# Mutating a minibinder against a C-type lectin domain

The binder covers a surface made mostly of loops, with a helix at one edge, on a C-type lectin domain-containing protein from Cyprininae. Nonpolar side chains, charged groups and exposed backbone lie close together there. All structures and outcomes here are predicted by computation, and none comes from an experiment.

Target sequence: MRPDKPVLSCKAGWQPFLSNCYEFSSNKVSWQTARLYCSGQGTLLLILGNDSREWDFIVQRTALSSESYWIGLTDAITGRWRWVDGTPYTMNSRHWEPGEPNNWLGEEDCGELTASGKLNDGHCSKNFRFICKAPASEN

Starting binder, a 71-residue helical miniprotein: NREFEDLARRIERGTISPEEAGAEFLRLMREAKAAGDKALIRDIRQLYKRYNRKGLLAESVAREFHDIVMQ

Computed backbone of the complex, before any changes:
């Protein structure tokens, strides 16, 4: 029984989870194209916080497609992994495929979430699906 | 660009402080972006990335550099 919970909603085709909405694309584009697409509609290429529930939700959804998805993570700008909003990514090796990311000589790569549910550092010009994120709205 | 080459030389010789280097990276990148000089933008970014591996630049510099490039 949930007497006082506000009704949160997402646009048609977007997947709700907690207080956010997520668009899982069916088309494949480069990382930069994905970033500009999300920002062009007032949303962001997916930024993941420290909430494991969000991580698990995303991975469950990407596993259904067996595809790789771009998320809002790259080392191509400053040489260190940062989210697209400029905040630093705190390295957690449990997020990554074994042996990833390879930071030798500051590789220019972007964060891809693979079908296994782990991050891989893909070359930013590769074409993958992508995930946009926006806050859910009331009603 | 002479100012970019001077920065690179001072970094190589170790004659610039991290604070000064950070300020120069931000200034040069803003100017290169305003001019639309794609080759210079790439060159500054590449030098920045090599320098940033040293871990000497303040987080505020790294965030601002990121924001300028992503504009």

Each design mutates the working design, meaning the best binder so far, and is compared with it.

## 1. Lys49→Arg/Glu59→Asn

Lys49, in binder helix 3, lies along target residues Ala76 to Gly79 and pairs with target Glu108. Glu59, in helix 4, pairs with target Arg82 and touches Pro88. The double mutant is a poorer predicted binder. It has no reliable modelled placement, though losing the charge opposite Arg82 may contribute.

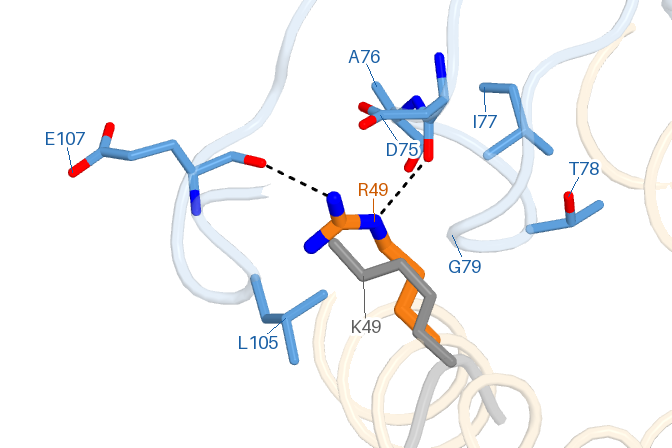
Lys49→Arg near target Ala76 to Gly79, with the old side chain gray, the new one orange and target residues blue. These views use one predicted model apiece and draw its polar contacts as dashes; only those that persist from model to model count as bonds in the text.

## 2. Arg45→Leu/Gly55→Leu/His66→Asp

Arg45, in helix 3, contacts target Ala76, Ile77 and Glu108, while loop residue Gly55 grazes target Arg80. His66, in helix 4, rests on target Ile77, Arg82, Val84 and Gly86. Computed binding goes down sharply. The new contacts are uncertain, but burying aspartate against a largely nonpolar patch is probably costly.

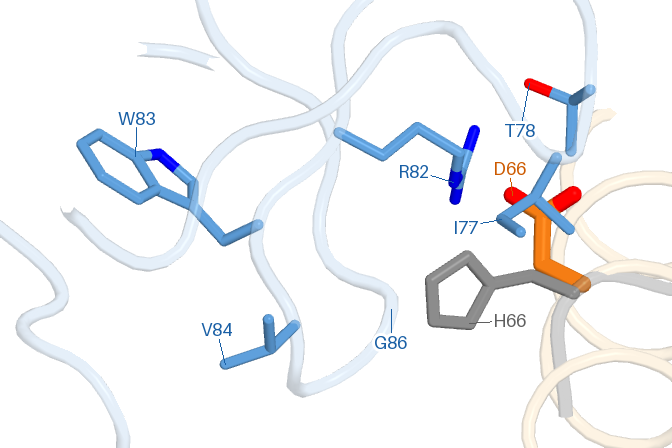
His66→Asp, overlaid on the earlier pose, near target Ile77, Arg82 and Val84.

## 3. Asn52→Tyr/Ala62→Asp

Asn52, in helix 3, hydrogen-bonds to the backbone of target Thr78 and, through its own backbone, to target Arg80. Ala62, in helix 4, skims target Thr78 and Arg82. The pair is computed to be unfavorable. No dependable binding geometry emerges; either larger side chain might crowd the target loop.

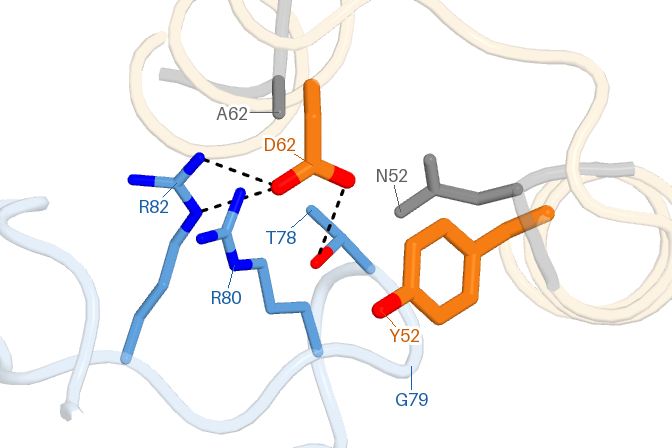
Asn52→Tyr/Ala62→Asp beside target Thr78, Arg80 and Arg82.

## 4. His66→Phe

The polar ring of His66 sits against target Ile77, Arg82, Val84 and Gly86. With phenylalanine there, predicted affinity is much higher, and this becomes the working design. Phe66 keeps those contacts and adds target Thr78. Binder Arg63 now touches target Gly86, while binder Arg53 loses its backbone hydrogen bond to target Arg80. A nonpolar ring probably suits this patch because it sheds water more easily than histidine.

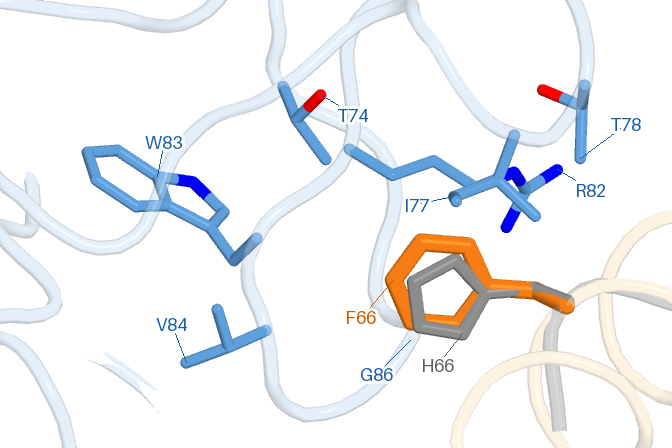
His66→Phe among target Ile77, Thr78, Arg82 and Val84.

## 5. Arg45→Ile/Asn52→Gln/Arg63→Asp

Arg45, Asn52 and helix 4 residue Arg63 hydrogen-bond to the target backbone at Ala76, Thr78 and Asp85, respectively. Arg45 also pairs with target Glu108. Replacing all three is predicted to be deleterious. Ile45 retains contact with target Ile77, Gln52 only brushes Thr78, and Asp63 pairs with target Arg82. The new contacts apparently do not repay the lost bonds.

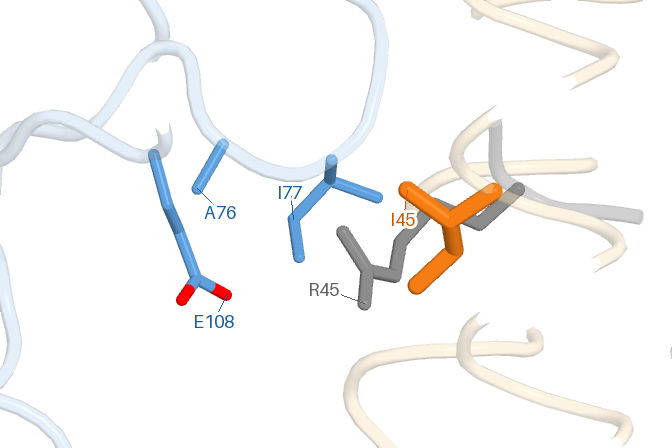
Arg45→Ile beside target Ala76, Ile77 and Glu108.

## 6. Asn52→Glu/Arg63→Asn

Asn52 and Arg63 hold the target backbone at Thr78 and Asp85. This design is a much poorer predicted binder, although Glu52 forms a salt bridge with target Arg80 and Asn63 hydrogen-bonds to target Arg82. As in design 5, bonds to flexible arginines seem a weak substitute for bonds to backbone.

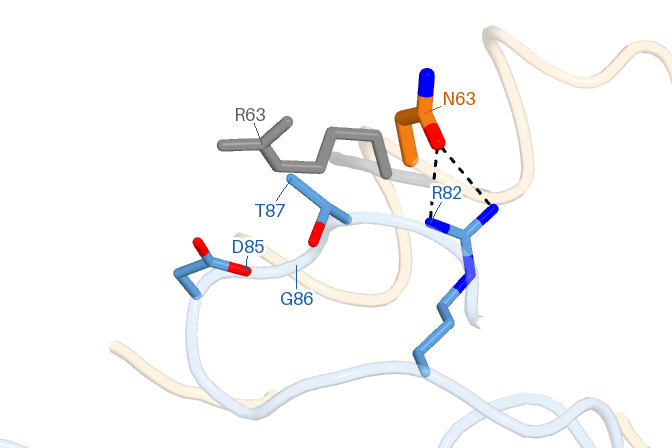
Arg63→Asn near target Arg82, Asp85 and Gly86.

## 7. Phe66→Ile

Phe66 spans target Ile77, Thr78, Arg82, Val84 and Gly86. This single mutation is computed to be strongly unfavorable and leaves the binder's placement uncertain. Hydrophobicity alone seems insufficient: branched isoleucine probably lacks the reach and flat face of the ring.

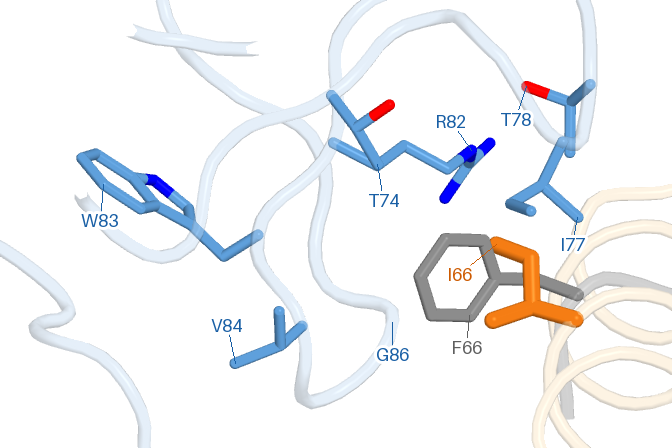
Phe66→Ile among target Ile77, Arg82 and Val84.

## 8. Phe65→Gln

Phe65, in helix 4, makes only glancing contact with target Ile77 and Thr78. Predicted affinity is far lower with glutamine. Gln65 still grazes Ile77, so the contacts do not explain the loss. The ring may support the binder's own fold.

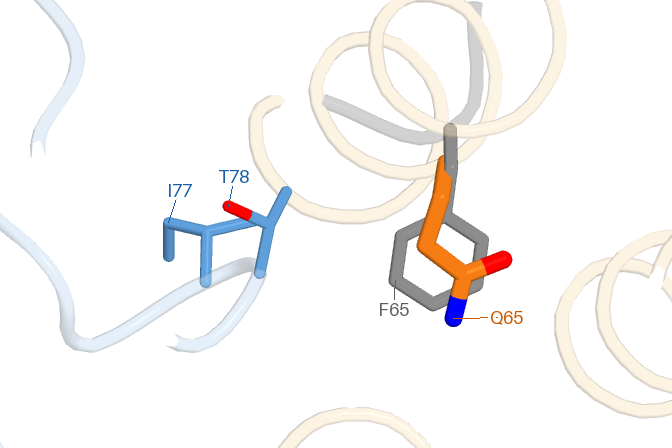
Phe65→Gln near target Ile77 and Thr78.

## 9. Asn52→His/Phe66→Trp

Asn52 bonds to target Thr78 and Arg80, and Phe66 covers the patch around target Val84. Computed binding goes down. Yet His52 keeps both hydrogen bonds, and Trp66 additionally reaches target Thr74 and Trp83. Binder Met70 loses contact with target Trp31, so the added bulk may shift helix 4, though neither mutation can be blamed alone.

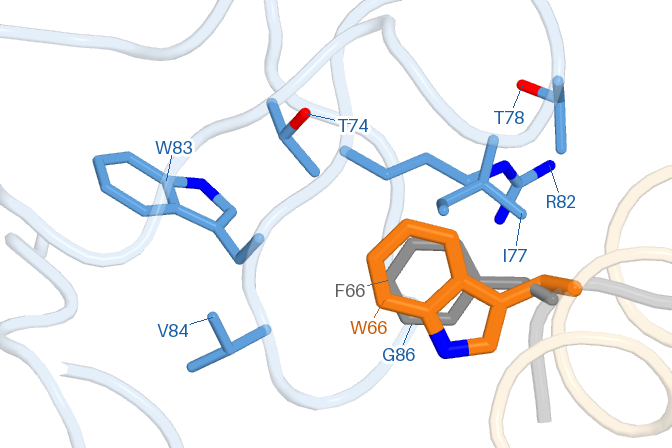
Phe66→Trp among target Thr74, Ile77, Trp83 and Val84.

## 10. Lys49→Leu/Glu59→Arg/Arg63→Gln

Lys49 lines target Ala76 to Gly79, Glu59 pairs with target Arg82, and Arg63 bonds to the backbone of target Asp85. The combination is predicted to be highly deleterious. The complex cannot be modelled with confidence, but repulsion between Arg59 and target Arg82 is one plausible cause.

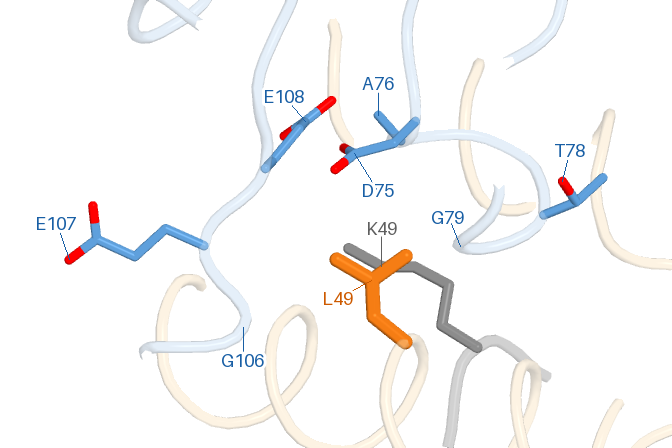
Lys49→Leu near target Ala76, Thr78, Gly79 and Glu108.

## 11. Arg45→Tyr/Arg63→Tyr

These arginines donate hydrogen bonds to the target backbone at Ala76 and Asp85. Two tyrosines make a far poorer predicted binder, with no trustworthy pose. Stiff rings may be unable to follow the surface as flexible arginines do.

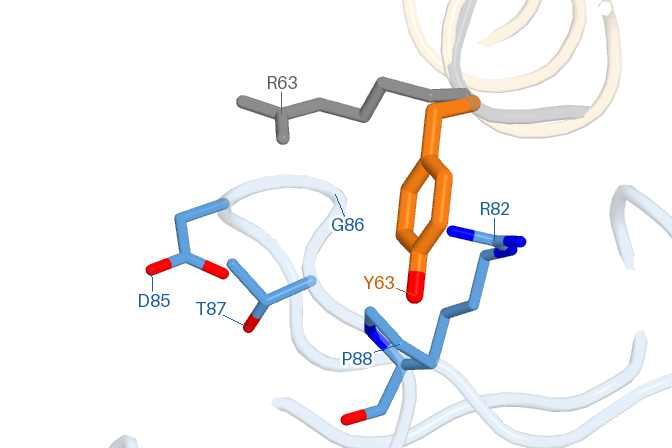
Arg63→Tyr, overlaid on the earlier pose, near target Arg82, Asp85 and Gly86.

## 12. Arg45→Ile/Tyr48→Phe

Arg45 touches target Ile77 and bonds to target Ala76 and Glu108. One helical turn away, Tyr48 leans on target Thr78. The pair is computed to be favorable and joins the working design. Ile45 gives up the polar bonds but stays on Ile77, Phe48 stays on Thr78, and binder Phe65 settles against Ile77. A less polar cover may suit these two target residues, although neither mutation is tested alone.

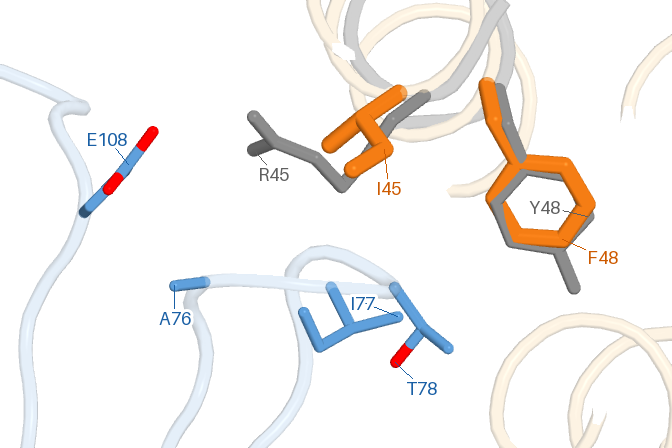
Arg45→Ile/Tyr48→Phe beside target Ala76, Ile77, Thr78 and Glu108.

## 13. Ile45→Val/Glu59→Gln

Ile45 rests on target Ile77, and Glu59 forms a salt bridge with target Arg82. Computed binding goes down steeply. Val45 still reaches Ile77, whereas neutral Gln59 hardly meets Arg82. The lost salt bridge is the likelier cause, consistent with designs 1 and 10, but valine's smaller size could also matter.

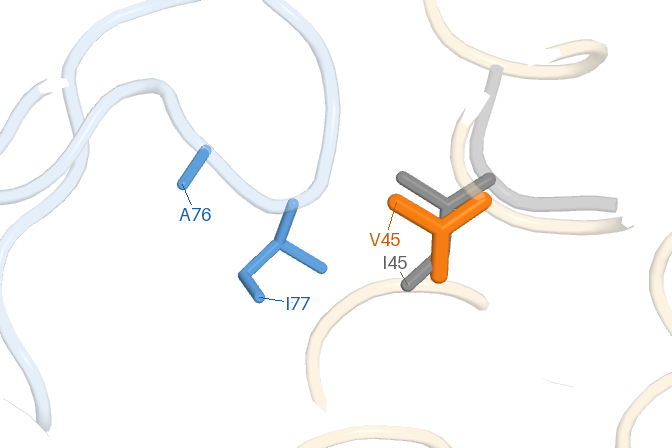
Ile45→Val beside target Ala76 and Ile77.

## 14. Tyr51→Ile/Gly55→Glu/Leu56→Pro

Tyr51 in helix 3 and Leu56 in the following loop have no lasting target contact, and Gly55 just brushes target Arg80. Predicted affinity is higher, and all three mutations are carried forward. Only Pro56 engages the target, lying against Arg80. Nearby, binder Arg53 regains its backbone hydrogen bond to Arg80 and adds a bond to the backbone of target Gly79. Proline may stiffen the loop in a useful shape, though its effect is not isolated.

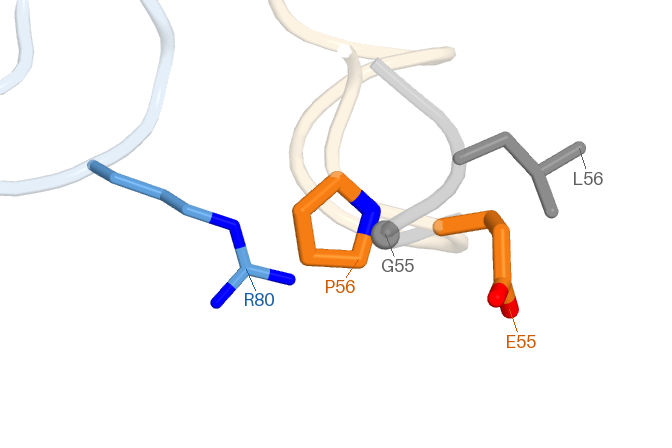
Gly55→Glu/Leu56→Pro near target Arg80, with the old binder overlaid on the new pose.

## 15. Ile45→Met/Arg63→Glu/Phe66→Gly

Ile45 touches target Ile77, Arg63 bonds to the backbone of target Asp85, and Phe66 fills the patch between them. These mutations are predicted to be severely deleterious, and the binder finds no well-defined position. Removing the ring probably empties the patch, and glycine may also destabilize helix 4.

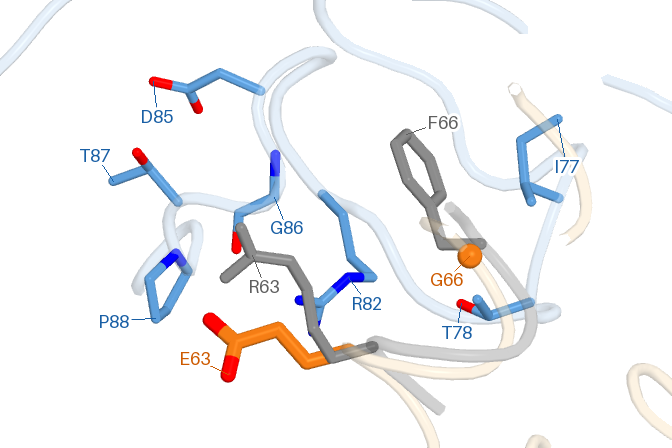
Arg63→Glu/Phe66→Gly near target Ile77, Arg82 and Asp85.

## 16. Arg53→Met/Pro56→Tyr

Arg53, in helix 3, pairs with target Asp75 and hydrogen-bonds to target Gly79 and Arg80; Pro56 also meets Arg80. The result is a poorer predicted binder. Met53 still touches Gly79 and keeps the backbone bond to Arg80, but Tyr56 makes no stable contact. Losing arginine's polar bonds and proline's packing seems to outweigh a new salt bridge from binder Glu55 to Arg80.

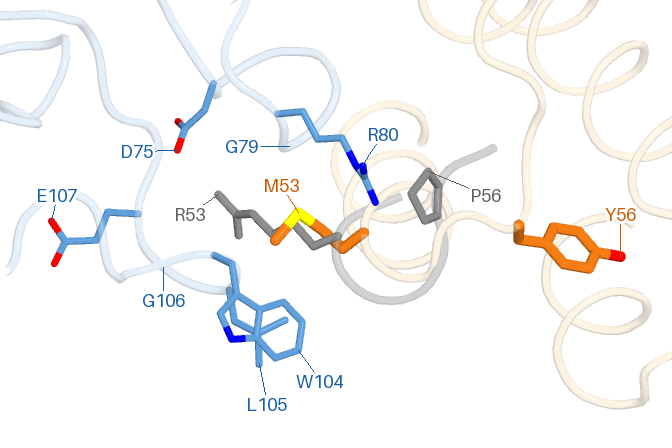
Arg53→Met/Pro56→Tyr near target Asp75, Gly79 and Arg80.

## 17. Ala62→Val/Phe66→Ile/Met70→Arg

Along helix 4, Ala62 skims target Thr78 and Arg82, Phe66 covers its patch, and Met70 touches target Trp31, Arg35 and Ile77. Predicted affinity is much lower. Val62 makes firmer contact, but Ile66 reaches only Ile77 and Thr78, and binder Arg63 loses its bond to target Asp85. Arg70 bonds to the backbone of target Val84 but lies near the positive Arg35. Repulsion may compound the loss of the ring, which was costly alone in design 7.

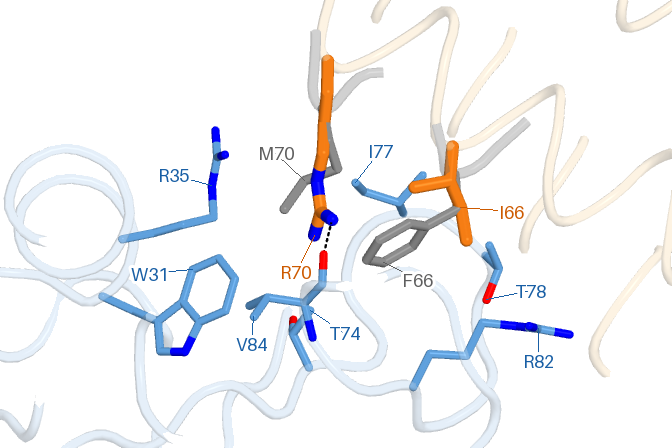
Phe66→Ile/Met70→Arg near target Trp31, Arg35, Ile77 and Val84.

## What the target wants

Design 14 is the best overall and a much better predicted binder than the start. It carries Arg45→Ile/Tyr48→Phe/Tyr51→Ile/Gly55→Glu/Leu56→Pro/His66→Phe.

Final sequence: NREFEDLARRIERGTISPEEAGAEFLRLMREAKAAGDKALIRDIIQLFKRINRKEPLAESVAREFFDIVMQ

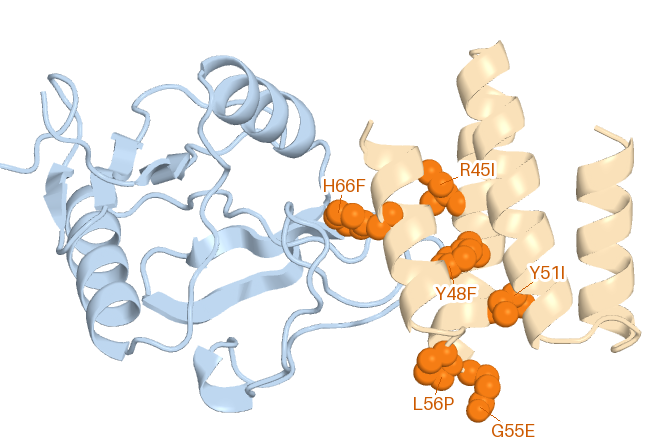
The final complex, with the target pale blue, the binder pale orange and the mutated side chains as orange spheres.

The predictions favor a nonpolar cover over target Ile77 and Thr78, supplied by binder Ile45, Phe48, Phe65, Phe66, Val69 and Met70, with the long chain of Lys49 alongside. The clearest evidence, from single mutations, supports phenylalanine at positions 65 and 66.

Around this center, combined mutations suggest keeping hydrogen-bond donors to the target backbone at binder Asn52, Arg53 and Arg63, an acid at position 59 opposite target Arg82, and proline at position 56 against target Arg80. The predictions argue against removing the ring at 66, making 65 polar and, less certainly, losing the negative charge at 59 or trading backbone hydrogen bonds for exposed salt bridges.